# Substitutions in a minibinder against the chaperone FliS

The target is FliS, a bacterial flagellar secretion chaperone. Its site is a mostly helical surface that mixes nonpolar patches, charged side chains and loop backbone. The starting design is a 71-residue minibinder with four helices.

Target sequence: MSTNKFINAYKNANREAVAESEDPQALIMVLLDELLRAMRAYVTIVEKQDDAKARKNDNLTRSLTIIYGLQSCLNFEEGGEIAENLFKLYEYSRIQLLNASATGETVGMNAAIQAISDIREAWSMMNLDVQEQSVG

Starting binder: MTLKELLLSSSPEFIEMLKGSVSEEEVEILRALYKFINEEDSDDFSPAEAGEVNEEDVRQKFLEFAAEKLR

Modelled complex:
């Protein structure tokens, strides 16, 4: 059966479409989703005391790399106070990742995850401009 | 305005400033990062399995990555 080939071809086509997009909103939303996934995976491994060191390190590295990308793409001249606040939120997330790595405590990680999720939700609301009125 | 107030409001002003917070030139970094993350088998940013994650190492590798994409 070639089910895996169908799934991989679909994922590859979708990945190419996003990678070719000139719309930074789509890229930012996907990166925020990947960041949340990596941070939540990291928290799960730490809280379960799972001996999956390679997966833990991979998720930590992935989370840090995405944070650096999001911080490096902030336009402080055009974004002003919002860009500054986003930088501080990403910086808080970076610090909590390092703290969890050093101490095993995840309370700050959960707060950072919630804050990033709120940003992602606000970002997605820009695409919900049309409410369905065809209920009937 | 604080970040908390901005998140709770979800105002049209917040949305517009969020759109303005990303420059078109820096999209190249975002595009390259998205492609790199989806390649799963690339180890350019992955630490050695036996070692601890060194943030300065990760940060330096990202800076080199970003510099190449902005050239």

All structures and binding changes are computed, not measured. Each step modifies the template, meaning the best design so far, and only a predicted improvement replaces it.

## 1. K19E+V53M

Binder Lys19 rests on target Met126, and loop residue Val53 on target Asn57 and Leu60. The variant's predicted affinity is far lower than the template's. No reliable complex emerges, so the charge reversal cannot be separated from the longer loop side chain.

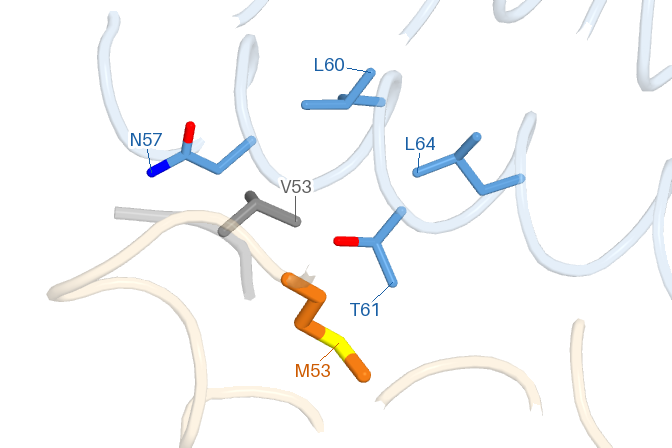
V53M near target Asn57, Leu60, Thr61 and Leu64, with the old side chain gray, the new one orange and target residues blue. Only one of the repeated predictions is pictured each time, with dashes for its possible hydrogen bonds; only those that persist from model to model count as bonds in the text.

## 2. M1L+S21N

Binder Met1 has no steady contact, while Ser21 touches target Ala83 and forms a backbone hydrogen bond with target Asn75. In predicted binding, the advantage goes to the template. The variant's placement is uncertain, though asparagine may be too large for the serine's space.

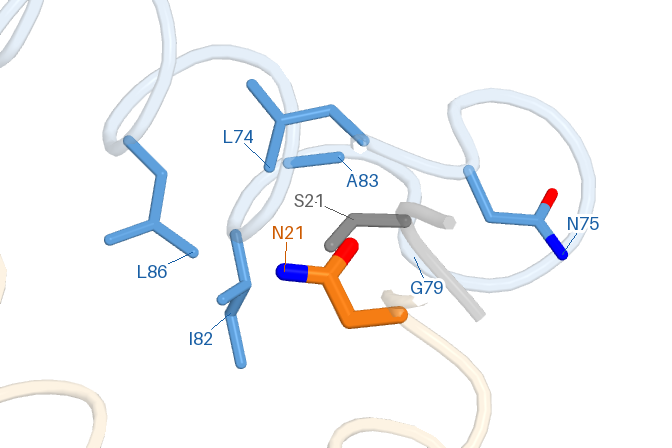
S21N near target Asn75, Ile82 and Ala83.

## 3. E55Y+F62M

Binder Glu55 forms a salt bridge with target Arg94 and a hydrogen bond with Tyr68, while binder Phe62 covers target Tyr68, Gly69 and Ser72. The binder bearing both substitutions is predicted to underperform the template by a wide margin. It has no dependable pose, plausibly because helix 4 loses both a charge and a flat packing surface.

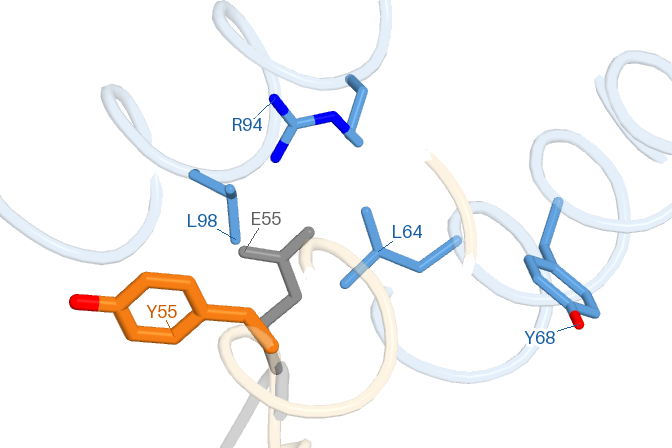
E55Y near target Tyr68, Arg94 and Leu98.

## 4. R31D+E55Q

Binder Arg31 donates hydrogen bonds to the backbone of target Ala19 and Ser21, and Glu55 pairs with target Arg94. Modelled affinity is far lower, and the binding mode is unresolved. Aspartate cannot donate those bonds and glutamine cannot form a salt bridge, so either loss could be responsible.

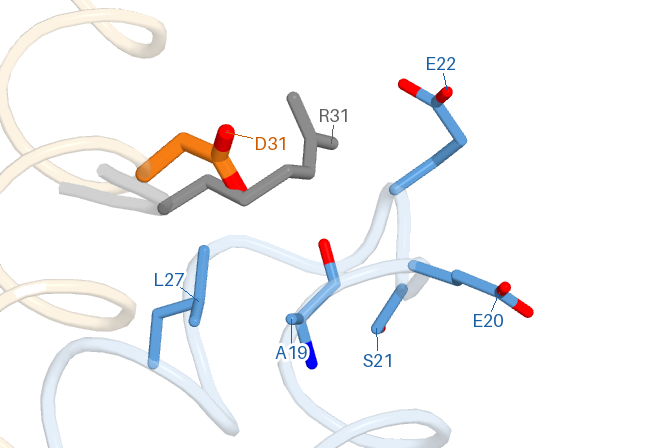
R31D, superimposed on the template's pose, near target Ala19, Ser21 and Leu27.

## 5. L30V+R31Y

Binder Leu30 sits against target Leu27, Ile28, Leu31 and Cys73, next to the backbone bonds of binder Arg31. The prediction strongly favors the template, and the variant cannot be placed reliably. Valine may underfill the nonpolar patch, and tyrosine is unlikely to reproduce arginine's bonding.

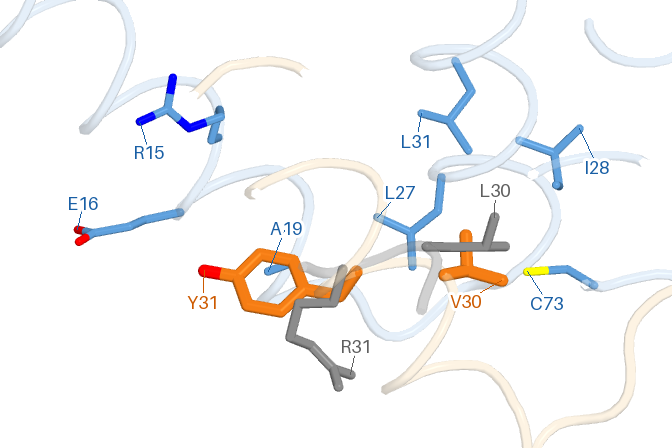
L30V+R31Y near target Ala19, Leu27, Ile28 and Leu31.

## 6. L3Y+E49D

Binder Leu3 lies on target Asn85 and Leu89, while Glu49 only grazes target Asn57. The variant is predicted to perform like the template. Tyr3 keeps the contact with target Leu89 and Asp49 stays marginal, suggesting some tolerance at both positions. Elsewhere, binder Asn38 loses contact with target Arg15.

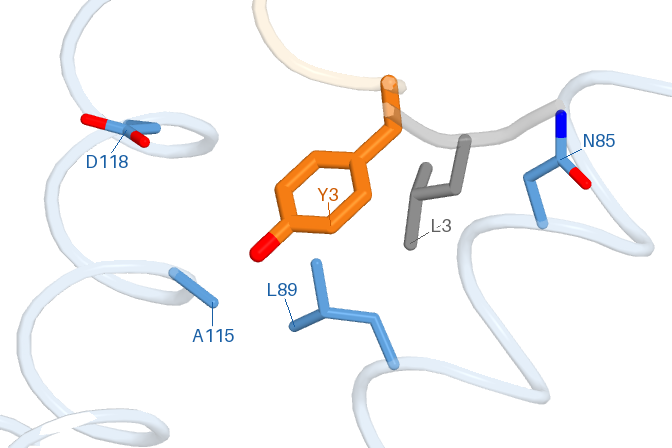
L3Y near target Asn85 and Leu89.

## 7. E26R+I29T

Binder Glu26 and Ile29 both contact target Cys73. Computed affinity is lower for the variant, which yields no trustworthy pose. A smaller, more polar threonine may cover the cysteine poorly, but the arginine could also contribute.

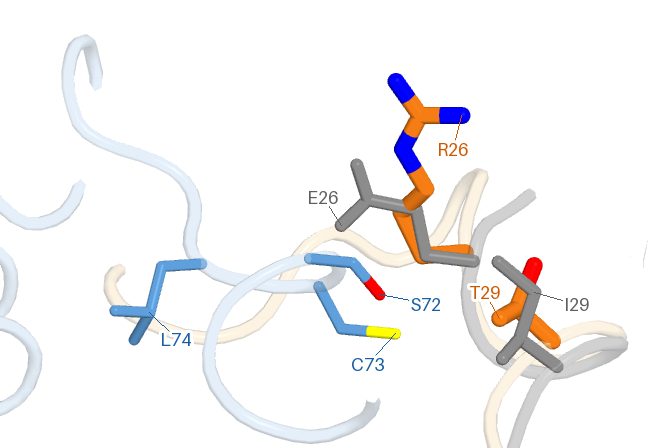
E26R+I29T near target Ser72, Cys73 and Leu74.

## 8. K19R+V27I

Binder Lys19 touches target Met126, and Val27 touches target Pro24. Predicted binding is a tie. Arg19 keeps its contact and Ile27 additionally reaches target Leu27. Both substitutions preserve side-chain character, which probably explains the tolerance.

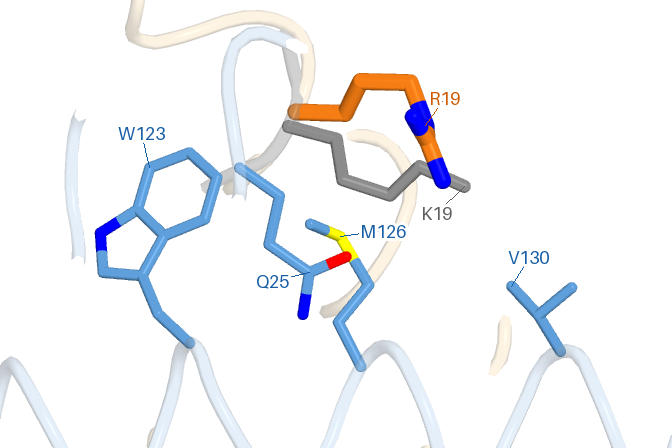
K19R near target Trp123 and Met126.

## 9. L6Y+S23N

Binder Leu6 brushes target Ile82 and Asn85, and Ser23 brushes target Cys73 and Asn75. The variant is expected to match the template. Tyr6 hydrogen-bonds to target Glu81, and Asn23 forms a backbone hydrogen bond with target Cys73. These added contacts bring no evident benefit, and the starting design remains the template.

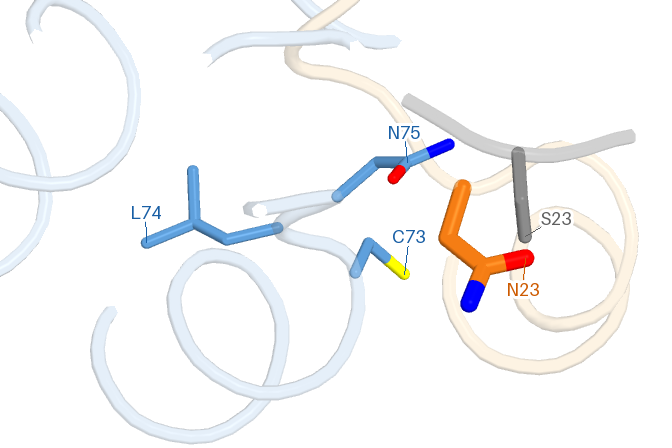
S23N near target Cys73, Leu74 and Asn75.

## 10. S23N+E26K

Binder Ser23 is marginal to target Cys73 and Asn75, while Glu26 lies against that cysteine. Predicted affinity is higher, and the variant becomes the template.

Asn23 again bonds to the backbone of target Cys73, Lys26 donates a hydrogen bond to the backbone of target Ser72, and binder Gly20 gains a backbone bond with target Gly79. Lysine can satisfy a carbonyl oxygen, which glutamate cannot. Given the tie in step 9, Lys26 or the combination probably matters, although neither substitution is tested alone.

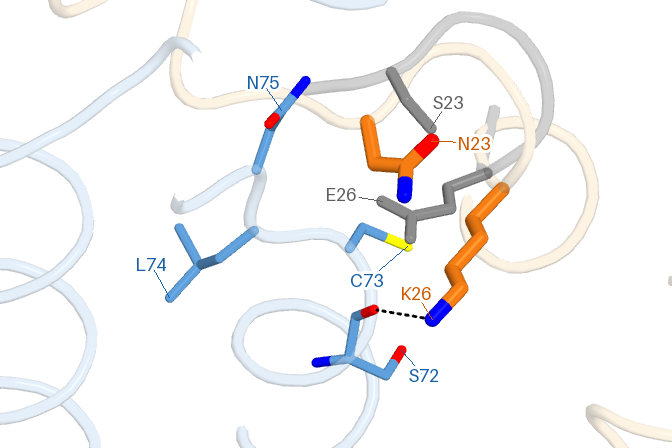
S23N+E26K near target Ser72, Cys73 and Asn75.

## 11. L7I+V22I

Binder Leu7 contacts target Asp118 and Ala122, and Val22 contacts target Pro24, Ile28 and Trp123. Neither design has a predicted advantage. Ile7 shifts from target Asp118 to Ile119, while Ile22 keeps the same partners, consistent with an even exchange of nonpolar packing.

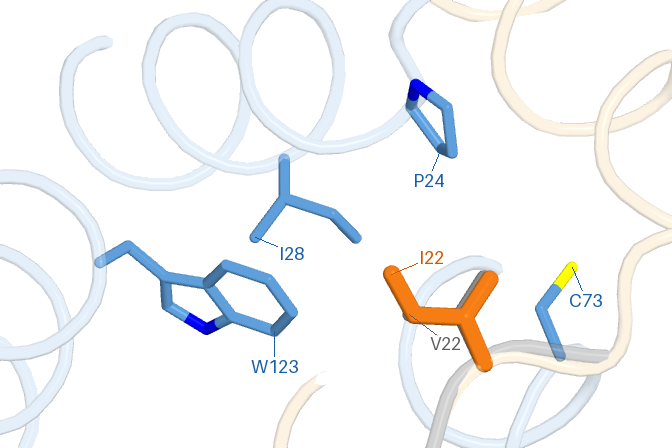
V22I near target Pro24, Ile28 and Trp123.

## 12. L3I+I37V

Binder Leu3 meets target Leu89 and Ile119, while Ile37 touches target Glu34 and forms a hydrogen bond involving backbone with Arg62. The variant performs like the template in the model. Ile3 contacts target Asn85 and Leu89, and Val37 gives up the bond but reaches target Leu31 and Ile66. Gains and losses may cancel.

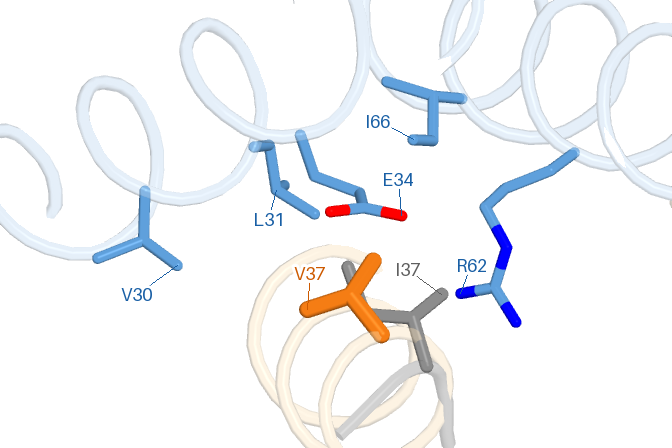
I37V near target Leu31, Glu34, Arg62 and Ile66.

## 13. M1R+I15Y

The backbone of binder Met1 bonds to target Asn85, and Ile15 scarcely reaches target Met126 and Asp129. Computed affinity is higher, so both substitutions are carried forward.

Arg1 forms a salt bridge with target Glu81, and Tyr15 settles against target Met126 and Asp129. Charge pairing and a ring large enough to close the gap could each help, but their shares are unknown.

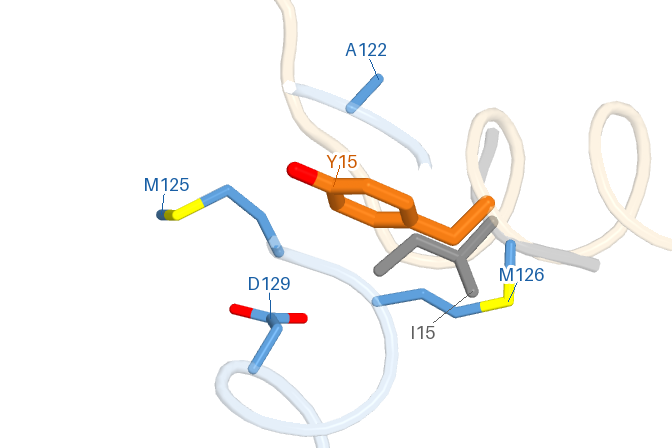
I15Y near target Met126 and Asp129.

## 14. I29V+L30F

Binder Ile29 touches target Cys73, and Leu30 touches target Leu31, Gly69 and Cys73. The predicted advantage lies with the template. Val29 keeps its partner, and Phe30 spreads across target Leu27, Ile28, Leu31, Leu70 and Cys73. The contacts do not explain the decline, though the ring may crowd the patch or valine may cover it less well.

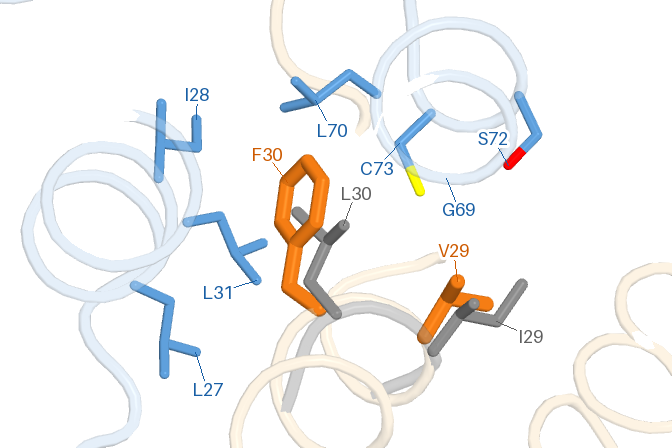
I29V+L30F near target Leu27, Ile28, Leu31, Leu70 and Cys73.

## 15. L3I+I29E

Binder Leu3 lies on target Asn85 and Ile119, and Ile29 on target Cys73. The variant is predicted to fall far short of the template.

Ile3 keeps both contacts, but Glu29 makes only glancing contact with target Ser72 and Cys73. Binder Asn23 and Phe62 also lose packing there. Since L3I is tolerated in step 12, the likelier cause is a charge replacing nonpolar cover over the cysteine.

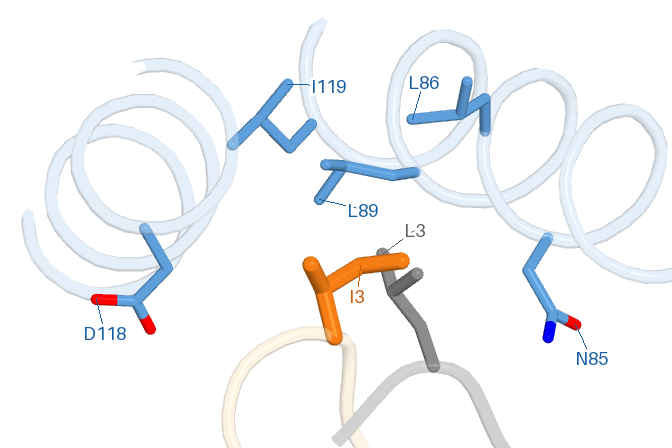
L3I near target Asn85, Leu89 and Ile119.

## 16. L6E+K26Q+L30R+S46A

Binder Leu6 contacts target Glu81 and Ile82, and Lys26 bonds to the backbone of target Ser72. Binder Leu30 rests on target Leu31, Gly69 and Cys73, while Ser46 skims target Asp58. Expected affinity is far lower, with no credible pose. Burying arginine in a nonpolar patch and placing glutamate beside target Glu81 are both plausible costs, but neither is isolated.

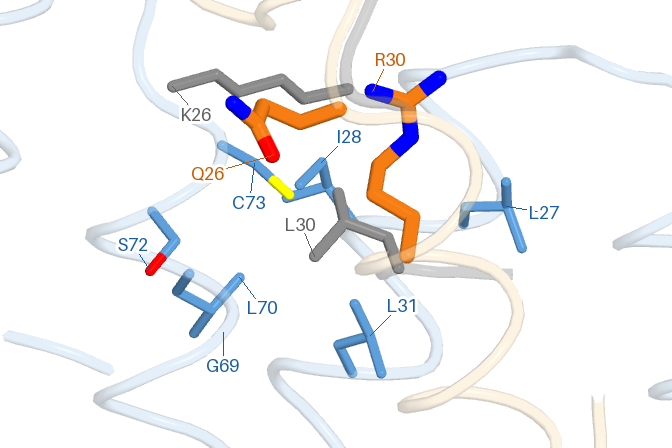
K26Q+L30R near target Leu31, Gly69, Ser72 and Cys73.

## 17. L6Y+L7I+I37L+N38D

Binder Leu6 contacts target Glu81 and Ile82, and Leu7 contacts target Asp118 and Ile119. Binder Ile37 meets target Glu34, Arg62 and Ile66, while Asn38 touches target Arg15. The prediction favors the variant, which becomes the template.

Asp38 adds a salt bridge with target Arg15, and Leu37 lies along target Arg62 and Ile66. Tyr6 hydrogen-bonds to target Glu81, and Ile7 keeps its partners. L6Y and L7I previously appear in tied variants, which hints at positions 37 and 38, but credit belongs to the set.

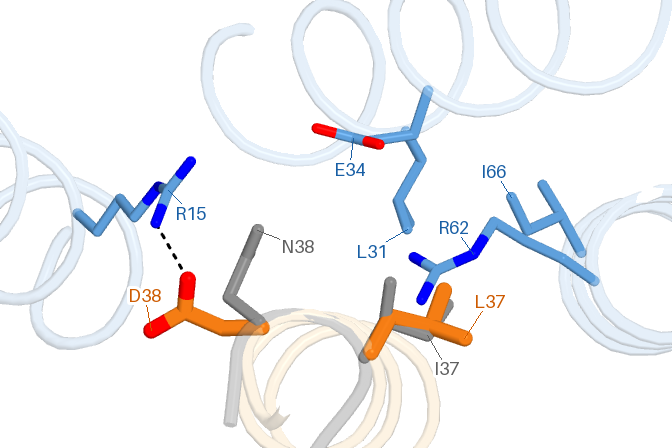
I37L+N38D near target Arg15, Glu34, Arg62 and Ile66.

## The best design

The overall best carries M1R+L6Y+L7I+I15Y+S23N+E26K+I37L+N38D. Its predicted binding is far better than the starting design's, and its interface is modelled with confidence.

Final binder: RTLKEYILSSSPEFYEMLKGSVNEEKVEILRALYKFLDEEDSDDFSPAEAGEVNEEDVRQKFLEFAAEKLR

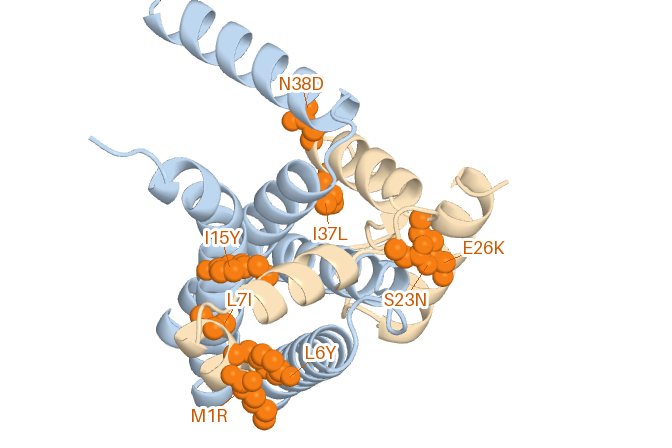
The final complex, with the target pale blue, the binder pale orange and side chains that differ from the start as orange spheres.

## What the predictions favor against FliS

The predictions favor a well-fitted nonpolar center. Binder Ile29 and Leu30 cover target Cys73 and its surroundings, and every variant altering either is predicted to bind worse. Binder Phe14, Leu18, Tyr34 and Phe62 supply further packing, although the first three are never varied.

Around this center, the favored design matches the target's polar groups. Binder Arg31 and Lys26 donate hydrogen bonds to target backbone, while Ser21 and Asn23 pair backbone to backbone near target Cys73 and Asn75. Acidic binder residues at 38 and 55 face target Arg15 and Arg94. Binder Arg1 and Tyr6 meet target Glu81, and Tyr15 covers target Met126. Binder positions 3, 7, 22 and 27 tolerate similar nonpolar side chains.

The predictions argue against charge or altered size at binder positions 29 and 30, and against removing Arg31 or Glu55. These preferences are inferred from combined substitutions, and extra contacts alone do not ensure better predicted binding.